Engineer: What is the target, and where does the binder sit?

Analyst: The target is YjgH, a bacterial RutC family protein. An antibody Fv is modelled against a patch of helices and loops, together with the target's C-terminal end. Every structure and outcome here reflects a computed picture of the interface rather than a laboratory measurement.

Engineer: The target sequence is: MLDKRTPAAMPTPFAKYSHSVIVPAGTRMLFCSGQLGLGTDGVVPDDVGDQADLCFKAIGLMLADAGMDFADIVRVNAFVTDRAFMAGYMASRDRHMPSPPPASTLMIVSGFTRPEFKVEIEVIAAKRD

The starting antibody is: VH: QVQLQQSDAELVKPGASVKISCKASGYDFIFSNMHWVKQKPEQGLEWIGYIMPIFGVTKYNEKFKGKATLTADKSSSTAYMQLNSLTSEDSAVYFCKMSSEDYWGQGTTLTVSS VL: DIVMTQSQKFMSTSLGNRVSVTCKASQNIYRSLAWFQQKPGQSPKTLIYSASKRYSGVPDRFTGSGSGTDFTLTINNVQSEDLAEYFCQQDRIGYQTFGGGTKLEIK

The two are predicted to dock like this:
Amino acid sequence: MLDKRTPAAMPTPFAKYSHSVIVPAGTRMLFCSGQLGLGTDGVVPDDVGDQADLCFKAIGLMLADAGMDFADIVRVNAFVTDRAFMAGYMASRDRHMPSPPPASTLMIVSGFTRPEFKVEIEVIAAKRD
Amino acid sequence: QVQLQQSDAELVKPGASVKISCKASGYDFIFSNMHWVKQKPEQGLEWIGYIMPIFGVTKYNEKFKGKATLTADKSSSTAYMQLNSLTSEDSAVYFCKMSSEDYWGQGTTLTVSS
Amino acid sequence: DIVMTQSQKFMSTSLGNRVSVTCKASQNIYRSLAWFQQKPGQSPKTLIYSASKRYSGVPDRFTGSGSGTDFTLTINNVQSEDLAEYFCQQDRIGYQTFGGGTKLEIK
Repeated sequence: MLDKRTPAAMPTPFAKYSHSVIVPAGTRMLFCSGQLGLGTDGVVPDDVGDQADLCFKAIGLMLADAGMDFADIVRVNAFVTDRAFMAGYMASRDRHMPSPPPASTLMIVSGFTRPEFKVEIEVIAAKRD
Repeated sequence: QVQLQQSDAELVKPGASVKISCKASGYDFIFSNMHWVKQKPEQGLEWIGYIMPIFGVTKYNEKFKGKATLTADKSSSTAYMQLNSLTSEDSAVYFCKMSSEDYWGQGTTLTVSS
Repeated sequence: DIVMTQSQKFMSTSLGNRVSVTCKASQNIYRSLAWFQQKPGQSPKTLIYSASKRYSGVPDRFTGSGSGTDFTLTINNVQSEDLAEYFCQQDRIGYQTFGGGTKLEIK
């Protein structure tokens, strides 16, 4: 079981994340490549939230391939190309994260491989063998 | 705490269809994949497939493609398995099972008899 | 596909004895192996996860060992309530496969 922690001595998280996650010994780990908002039909939606939903669907498929699910996510790293996209990304993230939530990082970056991509998301997961 | 409550035993005729339910409680239903398992007497356990309730995406054991259809209702936290074109080979106990934890439903006995 | 094999279908023993149930995987599953107990008319109950870790509330007399492809469930000091069928399961990859089961009978 992942031990998702929010120490009482720290401020309450201001968004849906835990301050830290302890991964028990004897787990296998899954490191996912960053996902971009490209649908299987080759379409990149204009909305950052829709792109993030596609990223999380791809992540769900990678988790399931490894015998894991969203409850096994240790941390989420996300990158958006504009501060205006933070809210749309966070709304998508919050729809895909269980409680208690994983650790999380969100950064503003200058861009990705194609200009229509607005968000990239990667996760690390762990599950007991 | 975590509970998977399955629907009652079924007695059905060959050629019919049946829909078995699995109601989940004590965890957030959409974030854990739900597996279905068949158990025949003296033949052990056989994996049927899973559903990702958050997306409605399914994966099936090839043996059960066309036989089983997995669905989920997020609002009621209930997973379903429909079995079609029933024969005596479908007579078994069917279990739902969480992916992320080793919790099992109580099982649903299906008897296909003329 | 990963095939799980339990070569013994039936075992018979007396109270207080030690028994060992074996399980073989067709390929390396590291420690991604669980053992279940299923009593007649009941759903399976987890005994062992990660090959050797006892689930909460499982007595010390149940021990799991092995890794890779060869795994063993050992029941020491067999009790009357241990009358059950025992299954192994892998969960290394996105599908689940089970051993054929071993029925333990107590004389």

Analyst: Numbering runs sequentially along each chain, not by an antibody scheme. Binder residues are marked heavy or light; all others are the target's.

Engineer: What does heavy N33Y do in CDR-H1?

Analyst: Predicted affinity decreases sharply. Heavy Asn33 hydrogen-bonds through its backbone to Asp69, whereas the tyrosine candidate has no reliable pose. The ring may be too bulky here. The starting antibody remains the working design.

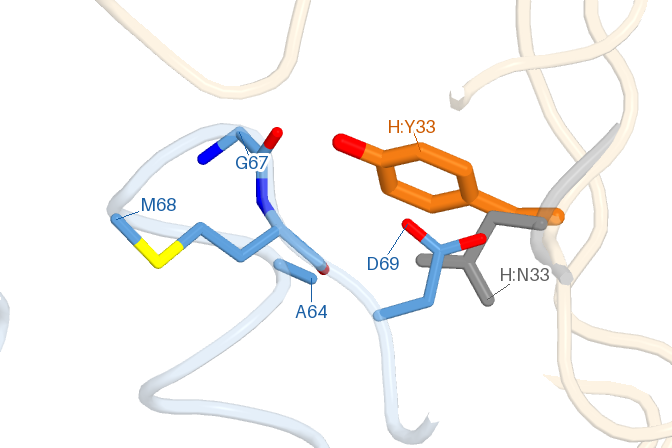
Heavy N33Y near Ala64, Gly67, Met68 and Asp69, with the old side chain gray, the new one orange and target residues blue. The close-ups each come from a single predicted structure, whose polar contacts are dashed; some don't hold up in repeat predictions, and the text doesn't count them.

Engineer: And heavy D28E, in the same loop?

Analyst: It outperforms the working design in silico and is carried forward. Heavy Asp28 has no consistent contact, but glutamate rests against Pro98 and Ser99 and hydrogen-bonds to the Ser99 backbone. Its extra methylene probably supplies the reach. Elsewhere, light Lys53 gains a hydrogen bond to the Ala25 backbone.

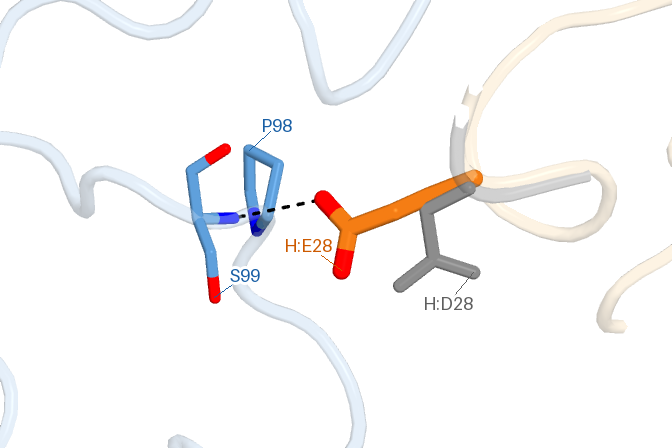
Heavy D28E beside target Pro98 and Ser99.

Engineer: What about heavy S99E, in CDR-H3?

Analyst: This candidate underperforms badly in silico and is dropped. Heavy Ser99 makes a backbone hydrogen bond to Lys127; with glutamate, the pose becomes uncertain. Repulsion from nearby Asp69 and Asp72 is a plausible cause.

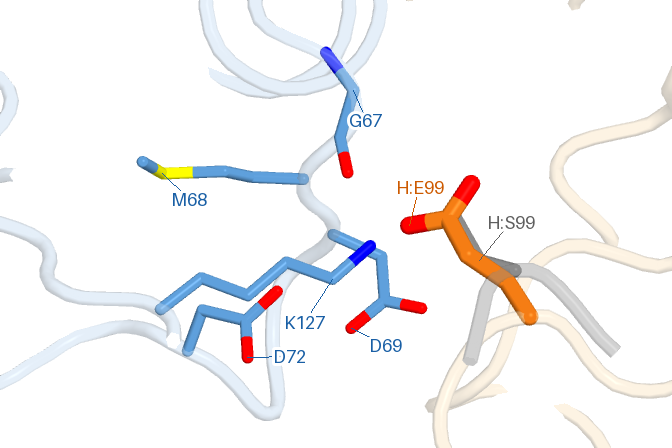
Heavy S99E laid onto the earlier design's pose, near target Asp69, Asp72 and Lys127.

Engineer: And heavy S99N?

Analyst: Predicted affinity increases, so the substitution joins the working design. Heavy Asn99 keeps the backbone bond to Lys127 and adds hydrogen bonds to Asp69 and the Gly67 backbone. A neutral amide can donate hydrogen bonds, which likely suits these oxygen-rich surroundings better than a carboxylate does.

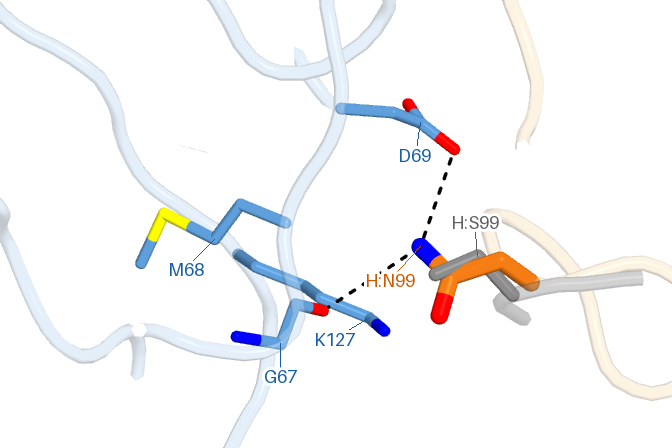
Heavy S99N with target Gly67, Met68, Asp69 and Lys127.

Engineer: How does heavy S32H + heavy M52I + light Y49H fare?

Analyst: It outperforms the working design in silico and replaces it. In CDR-H1, heavy His32 trades serine's hydrogen bond to Asp69 for packing against Ala71. In CDR-H2, heavy Ile52 meets Leu61 and Ala64, where methionine met Gly60, perhaps a snugger hydrophobic fit. Light His49, in the framework, lies against Arg128 as tyrosine did.

Heavy Asn33 also gains a hydrogen bond to the Met68 backbone and packing with Asp69, and heavy Phe55 reaches Phe56, while heavy Asn99 loses its Lys127 bond. No single substitution can take the credit.

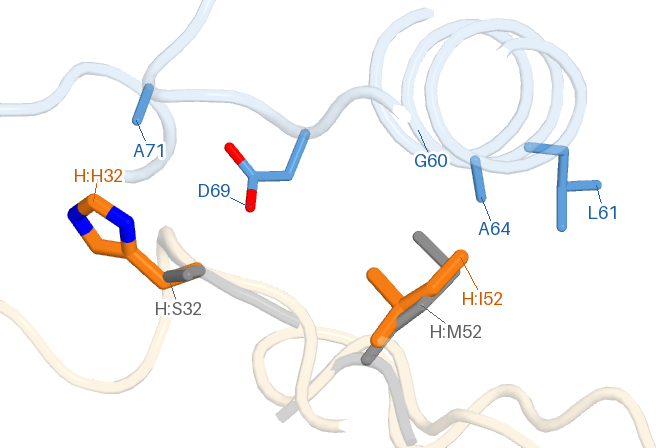
Heavy M52I and heavy S32H with target Gly60, Leu61, Ala64, Asp69 and Ala71.

Engineer: What happens with light S50Y, in CDR-L2?

Analyst: Predicted affinity decreases, so serine stays. Light Ser50 nestles against the terminal Asp129 and hydrogen-bonds to its backbone; tyrosine contacts Gly26 instead. Light Ser32 and light Arg92 also lose a hydrogen bond and a salt bridge, respectively, to Asp129. New contacts from light His49 and light Asp91 apparently fail to compensate, suggesting that the terminus needs a small neighbour.

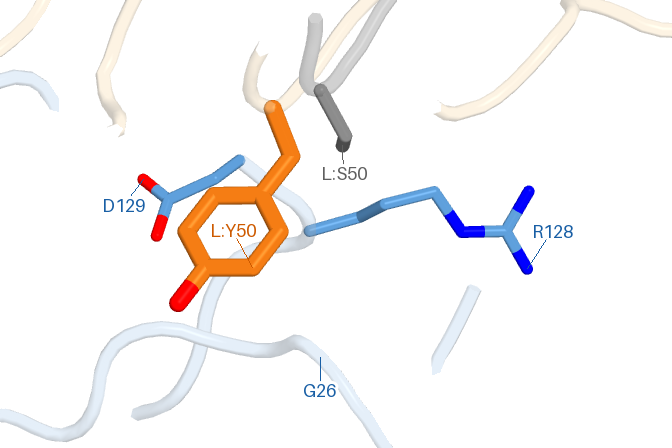
Light S50Y with target Gly26, Arg128 and Asp129.

Engineer: And heavy S100H, in CDR-H3?

Analyst: Predicted affinity is essentially unchanged, and the working design stands. Heavy Ser100 hydrogen-bonds to Asp69, while histidine bonds to Asp72 and leans on Lys127. That looks like an even exchange of acidic partners.

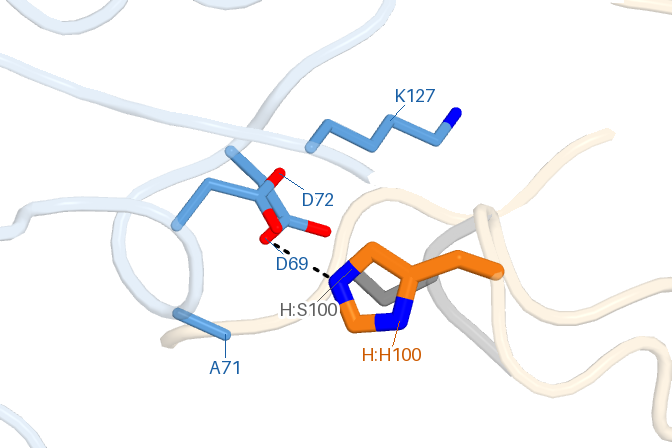
Heavy S100H among target Asp69, Ala71, Asp72 and Lys127.

Engineer: What about the reversal, light H49Y?

Analyst: It matches the working design in silico, and histidine is retained. Either ring lies against Arg128. The earlier triple substitution therefore probably owes its gain to one or both heavy-chain changes.

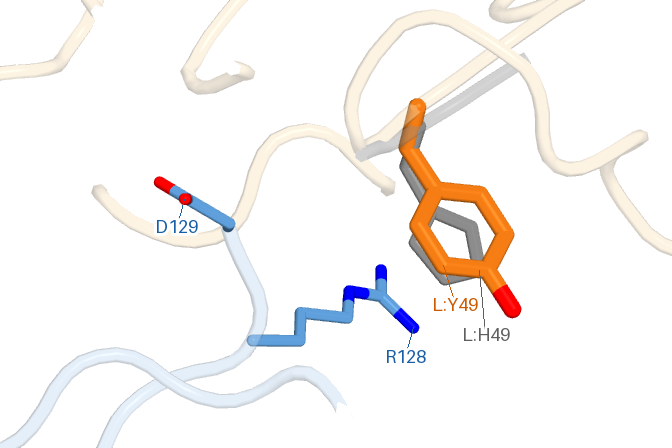
Light H49Y beside target Arg128 and Asp129.

Engineer: How about heavy F55Y + heavy S100G + light D91V?

Analyst: Predicted affinity holds level, so none is kept. Heavy Tyr55 adds hydrogen bonds to His96 and the Asp53 backbone but gives up phenylalanine's packing with Phe56 and Phe70. Heavy Gly100 loses the Asp69 bond, and light Val91, in CDR-L3, loses aspartate's salt bridge to Lys127. Heavy Glu101 gains one with Arg128. These gains and losses may cancel.

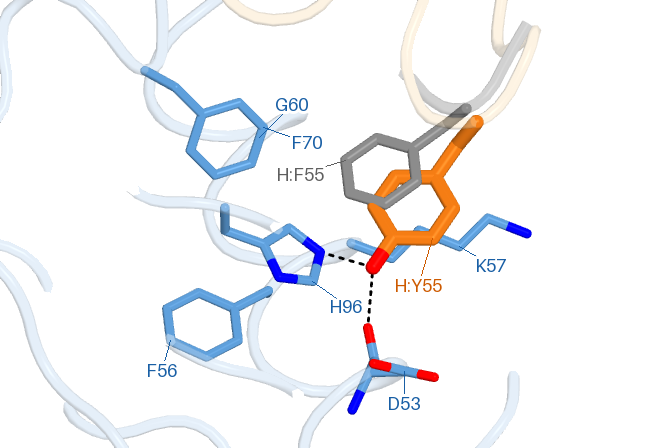
Heavy F55Y with target Asp53, Phe56, Lys57, Phe70 and His96.

Engineer: What does heavy F31L do in CDR-H1?

Analyst: It underperforms in silico and is set aside. Heavy Phe31 spans Phe70, Arg95, His96, Met97 and Pro98, with a backbone hydrogen bond to Ala71. Leucine retains only Phe70, His96 and Pro98. Hydrophobicity alone seems unable to replace the broad aromatic ring.

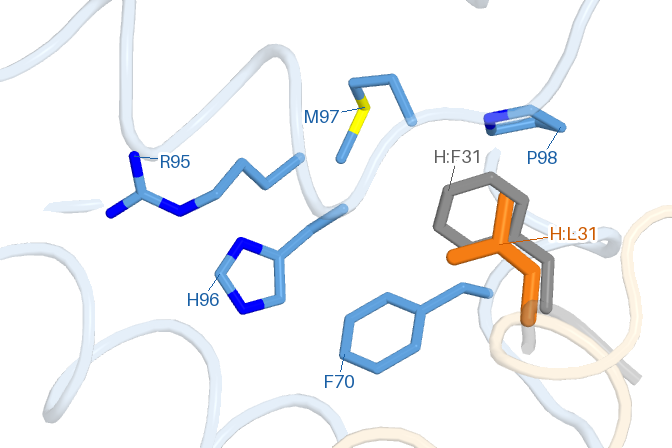
Heavy F31L against target Phe70, Arg95, His96, Met97 and Pro98.

Engineer: And heavy N99Y + light D91E + light G94T?

Analyst: There is a large decrease in predicted affinity, and the working design stays. Heavy Tyr99 rests on Gly67 and Lys127 without asparagine's hydrogen bonds. Light Glu91 loses the Lys127 salt bridge and only grazes Arg28, its former hydrogen-bond partner. In CDR-L3, light Thr94 swaps glycine's backbone bond with Asp65 for bonds to the Ala64 and Gly67 backbones.

Heavy Phe31 also loses its Ala71 bond, and heavy Ile52 its Leu61 contact. That suggests a wider disturbance, though its source cannot be isolated.

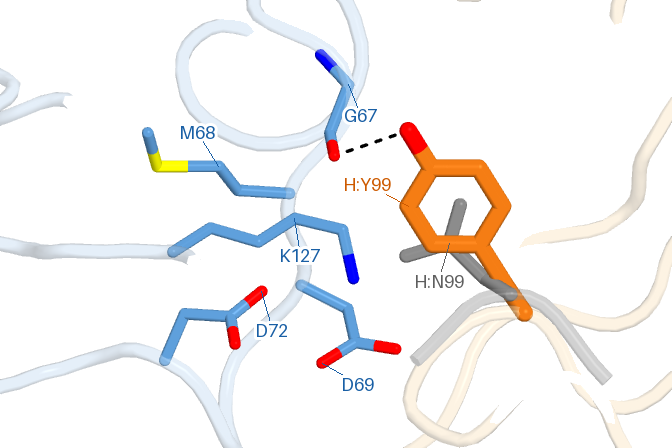
Heavy N99Y near target Gly67, Asp69, Asp72 and Lys127.

Engineer: What comes of heavy Y50R + heavy S100T + light G94Y?

Analyst: The candidate performs about equally in silico and is not adopted. In CDR-H2, heavy Arg50 merely brushes Ala64, where tyrosine packed, and heavy Val57 loses Leu61. Heavy Thr100 preserves the Asp69 bond and adds a backbone bond to Arg128. Light Tyr94 keeps the Asp65 backbone bond and adds packing there. The additions may offset the lost hydrophobic contact.

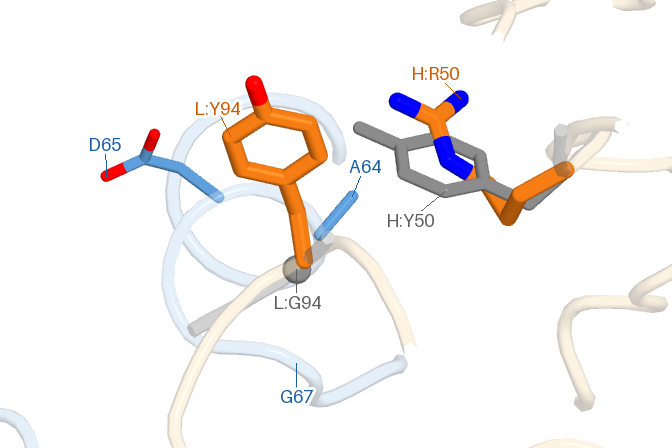
Light G94Y and heavy Y50R with target Ala64, Asp65 and Gly67.

Engineer: And heavy I54L, in CDR-H2?

Analyst: Predicted affinity stays about the same, so isoleucine remains. Both isomers cover Phe70 and His96, although heavy Ile52 loses Leu61 in this candidate. Either aliphatic shape appears adequate.

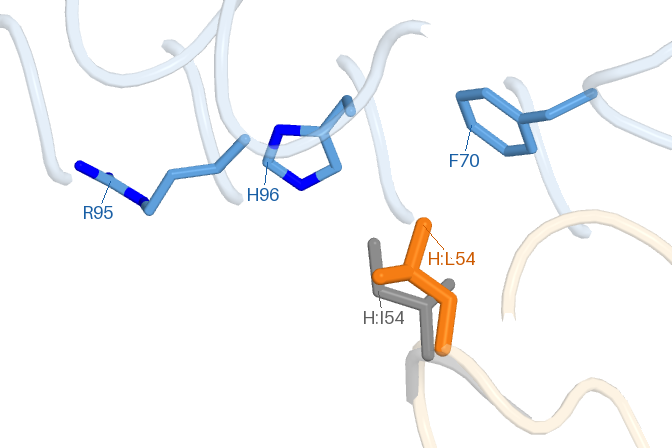
Heavy I54L beside target Phe70, Arg95 and His96.

Engineer: What about light D91L?

Analyst: It ties with the working design in silico and is not kept. Leucine preserves the backbone bond to Arg28 and touches Asp129, but cannot form the Lys127 salt bridge. Light Arg92 loses its bridge to Asp129, while light His49 gains contact there and heavy Asn99 regains its Lys127 bond. The charge on light Asp91 seems dispensable.

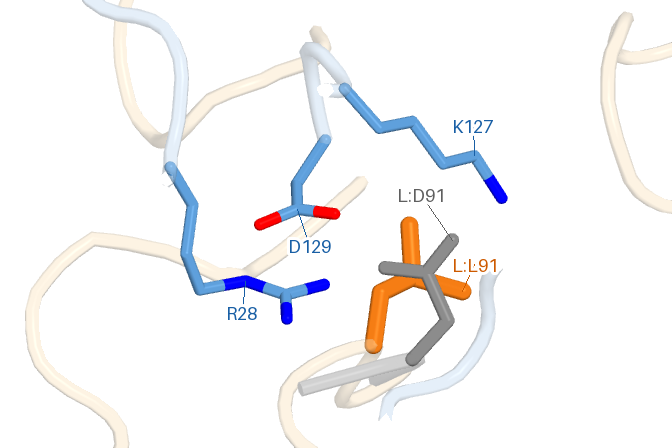
Light D91L with target Arg28, Lys127 and Asp129.

Engineer: How does heavy Y50M fare?

Analyst: There is no clear change in predicted affinity, and tyrosine stays. Methionine scarcely reaches Ala64, and heavy Val57 again loses Leu61. With no new contact to compensate, those interactions probably contribute little.

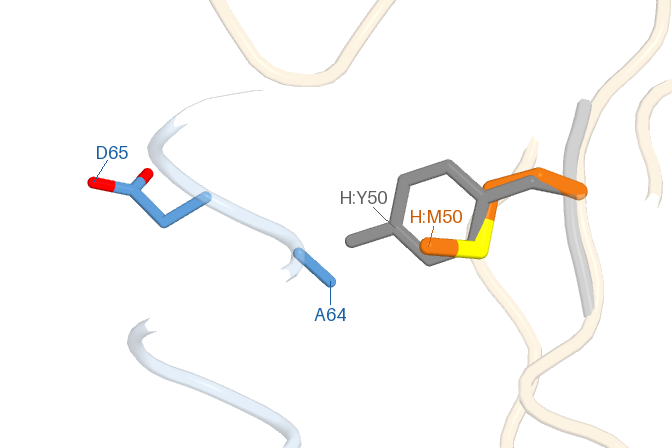
Heavy Y50M near target Ala64 and Asp65.

Engineer: And heavy H32Y + heavy F55I + light S32L?

Analyst: This combination underperforms in silico and is dropped. Heavy Tyr32 keeps Ala71 and adds Arg128. Heavy Ile55 touches Lys57 and Gly60 but loses Phe56, Phe70 and His96. In CDR-L1, light Leu32 rests against Arg28, forfeiting serine's hydrogen bonds to Arg28 and Asp129, and light Ser50 loses its Asp129 bonds too. Despite gains elsewhere, including a salt bridge from light Asp91 to Arg28, lost aromatic packing or lost polar bonds could explain the decline.

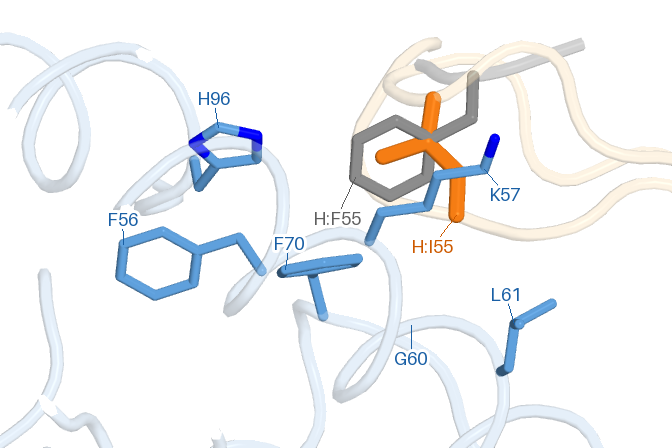
Heavy F55I with target Phe56, Lys57, Gly60, Phe70 and His96.

Engineer: Which design comes out best overall?

Analyst: The one carrying heavy D28E + heavy S32H + heavy M52I + heavy S99N + light Y49H. It far outperforms the start in silico, with a confidently predicted interface.

Its sequence is: VH: QVQLQQSDAELVKPGASVKISCKASGYEFIFHNMHWVKQKPEQGLEWIGYIIPIFGVTKYNEKFKGKATLTADKSSSTAYMQLNSLTSEDSAVYFCKMNSEDYWGQGTTLTVSS VL: DIVMTQSQKFMSTSLGNRVSVTCKASQNIYRSLAWFQQKPGQSPKTLIHSASKRYSGVPDRFTGSGSGTDFTLTINNVQSEDLAEYFCQQDRIGYQTFGGGTKLEIK

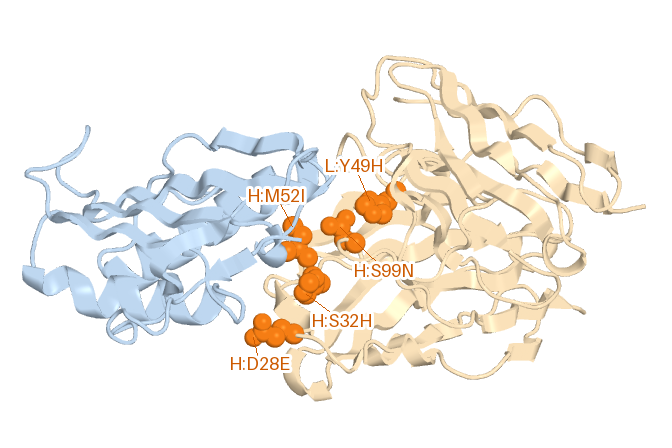
The final complex, with the target pale blue, the binder pale orange and side chains that differ from the start as orange spheres.

Engineer: So what does this target want from a binder?

Analyst: The predictions favor hydrophobic cover over Phe70 and His96: an aromatic ring at heavy 31, an aliphatic side chain at heavy 54, and probably a ring at heavy 55. They favor glutamate's reach at heavy 28 and neutral amides at heavy 33 and heavy 99, around the loop from Gly67 to Asp69. Heavy His32 and heavy Ile52 are supported as a pair. Near Asp129, a small polar residue is preferred at light 50 and possibly light 32.

Heavy 50, heavy 100, light 49 and light 91 tolerate some variation. The changes to avoid are tyrosine's bulk at heavy 33 or light 50, negative charge at heavy 99, and loss of the ring at heavy 31.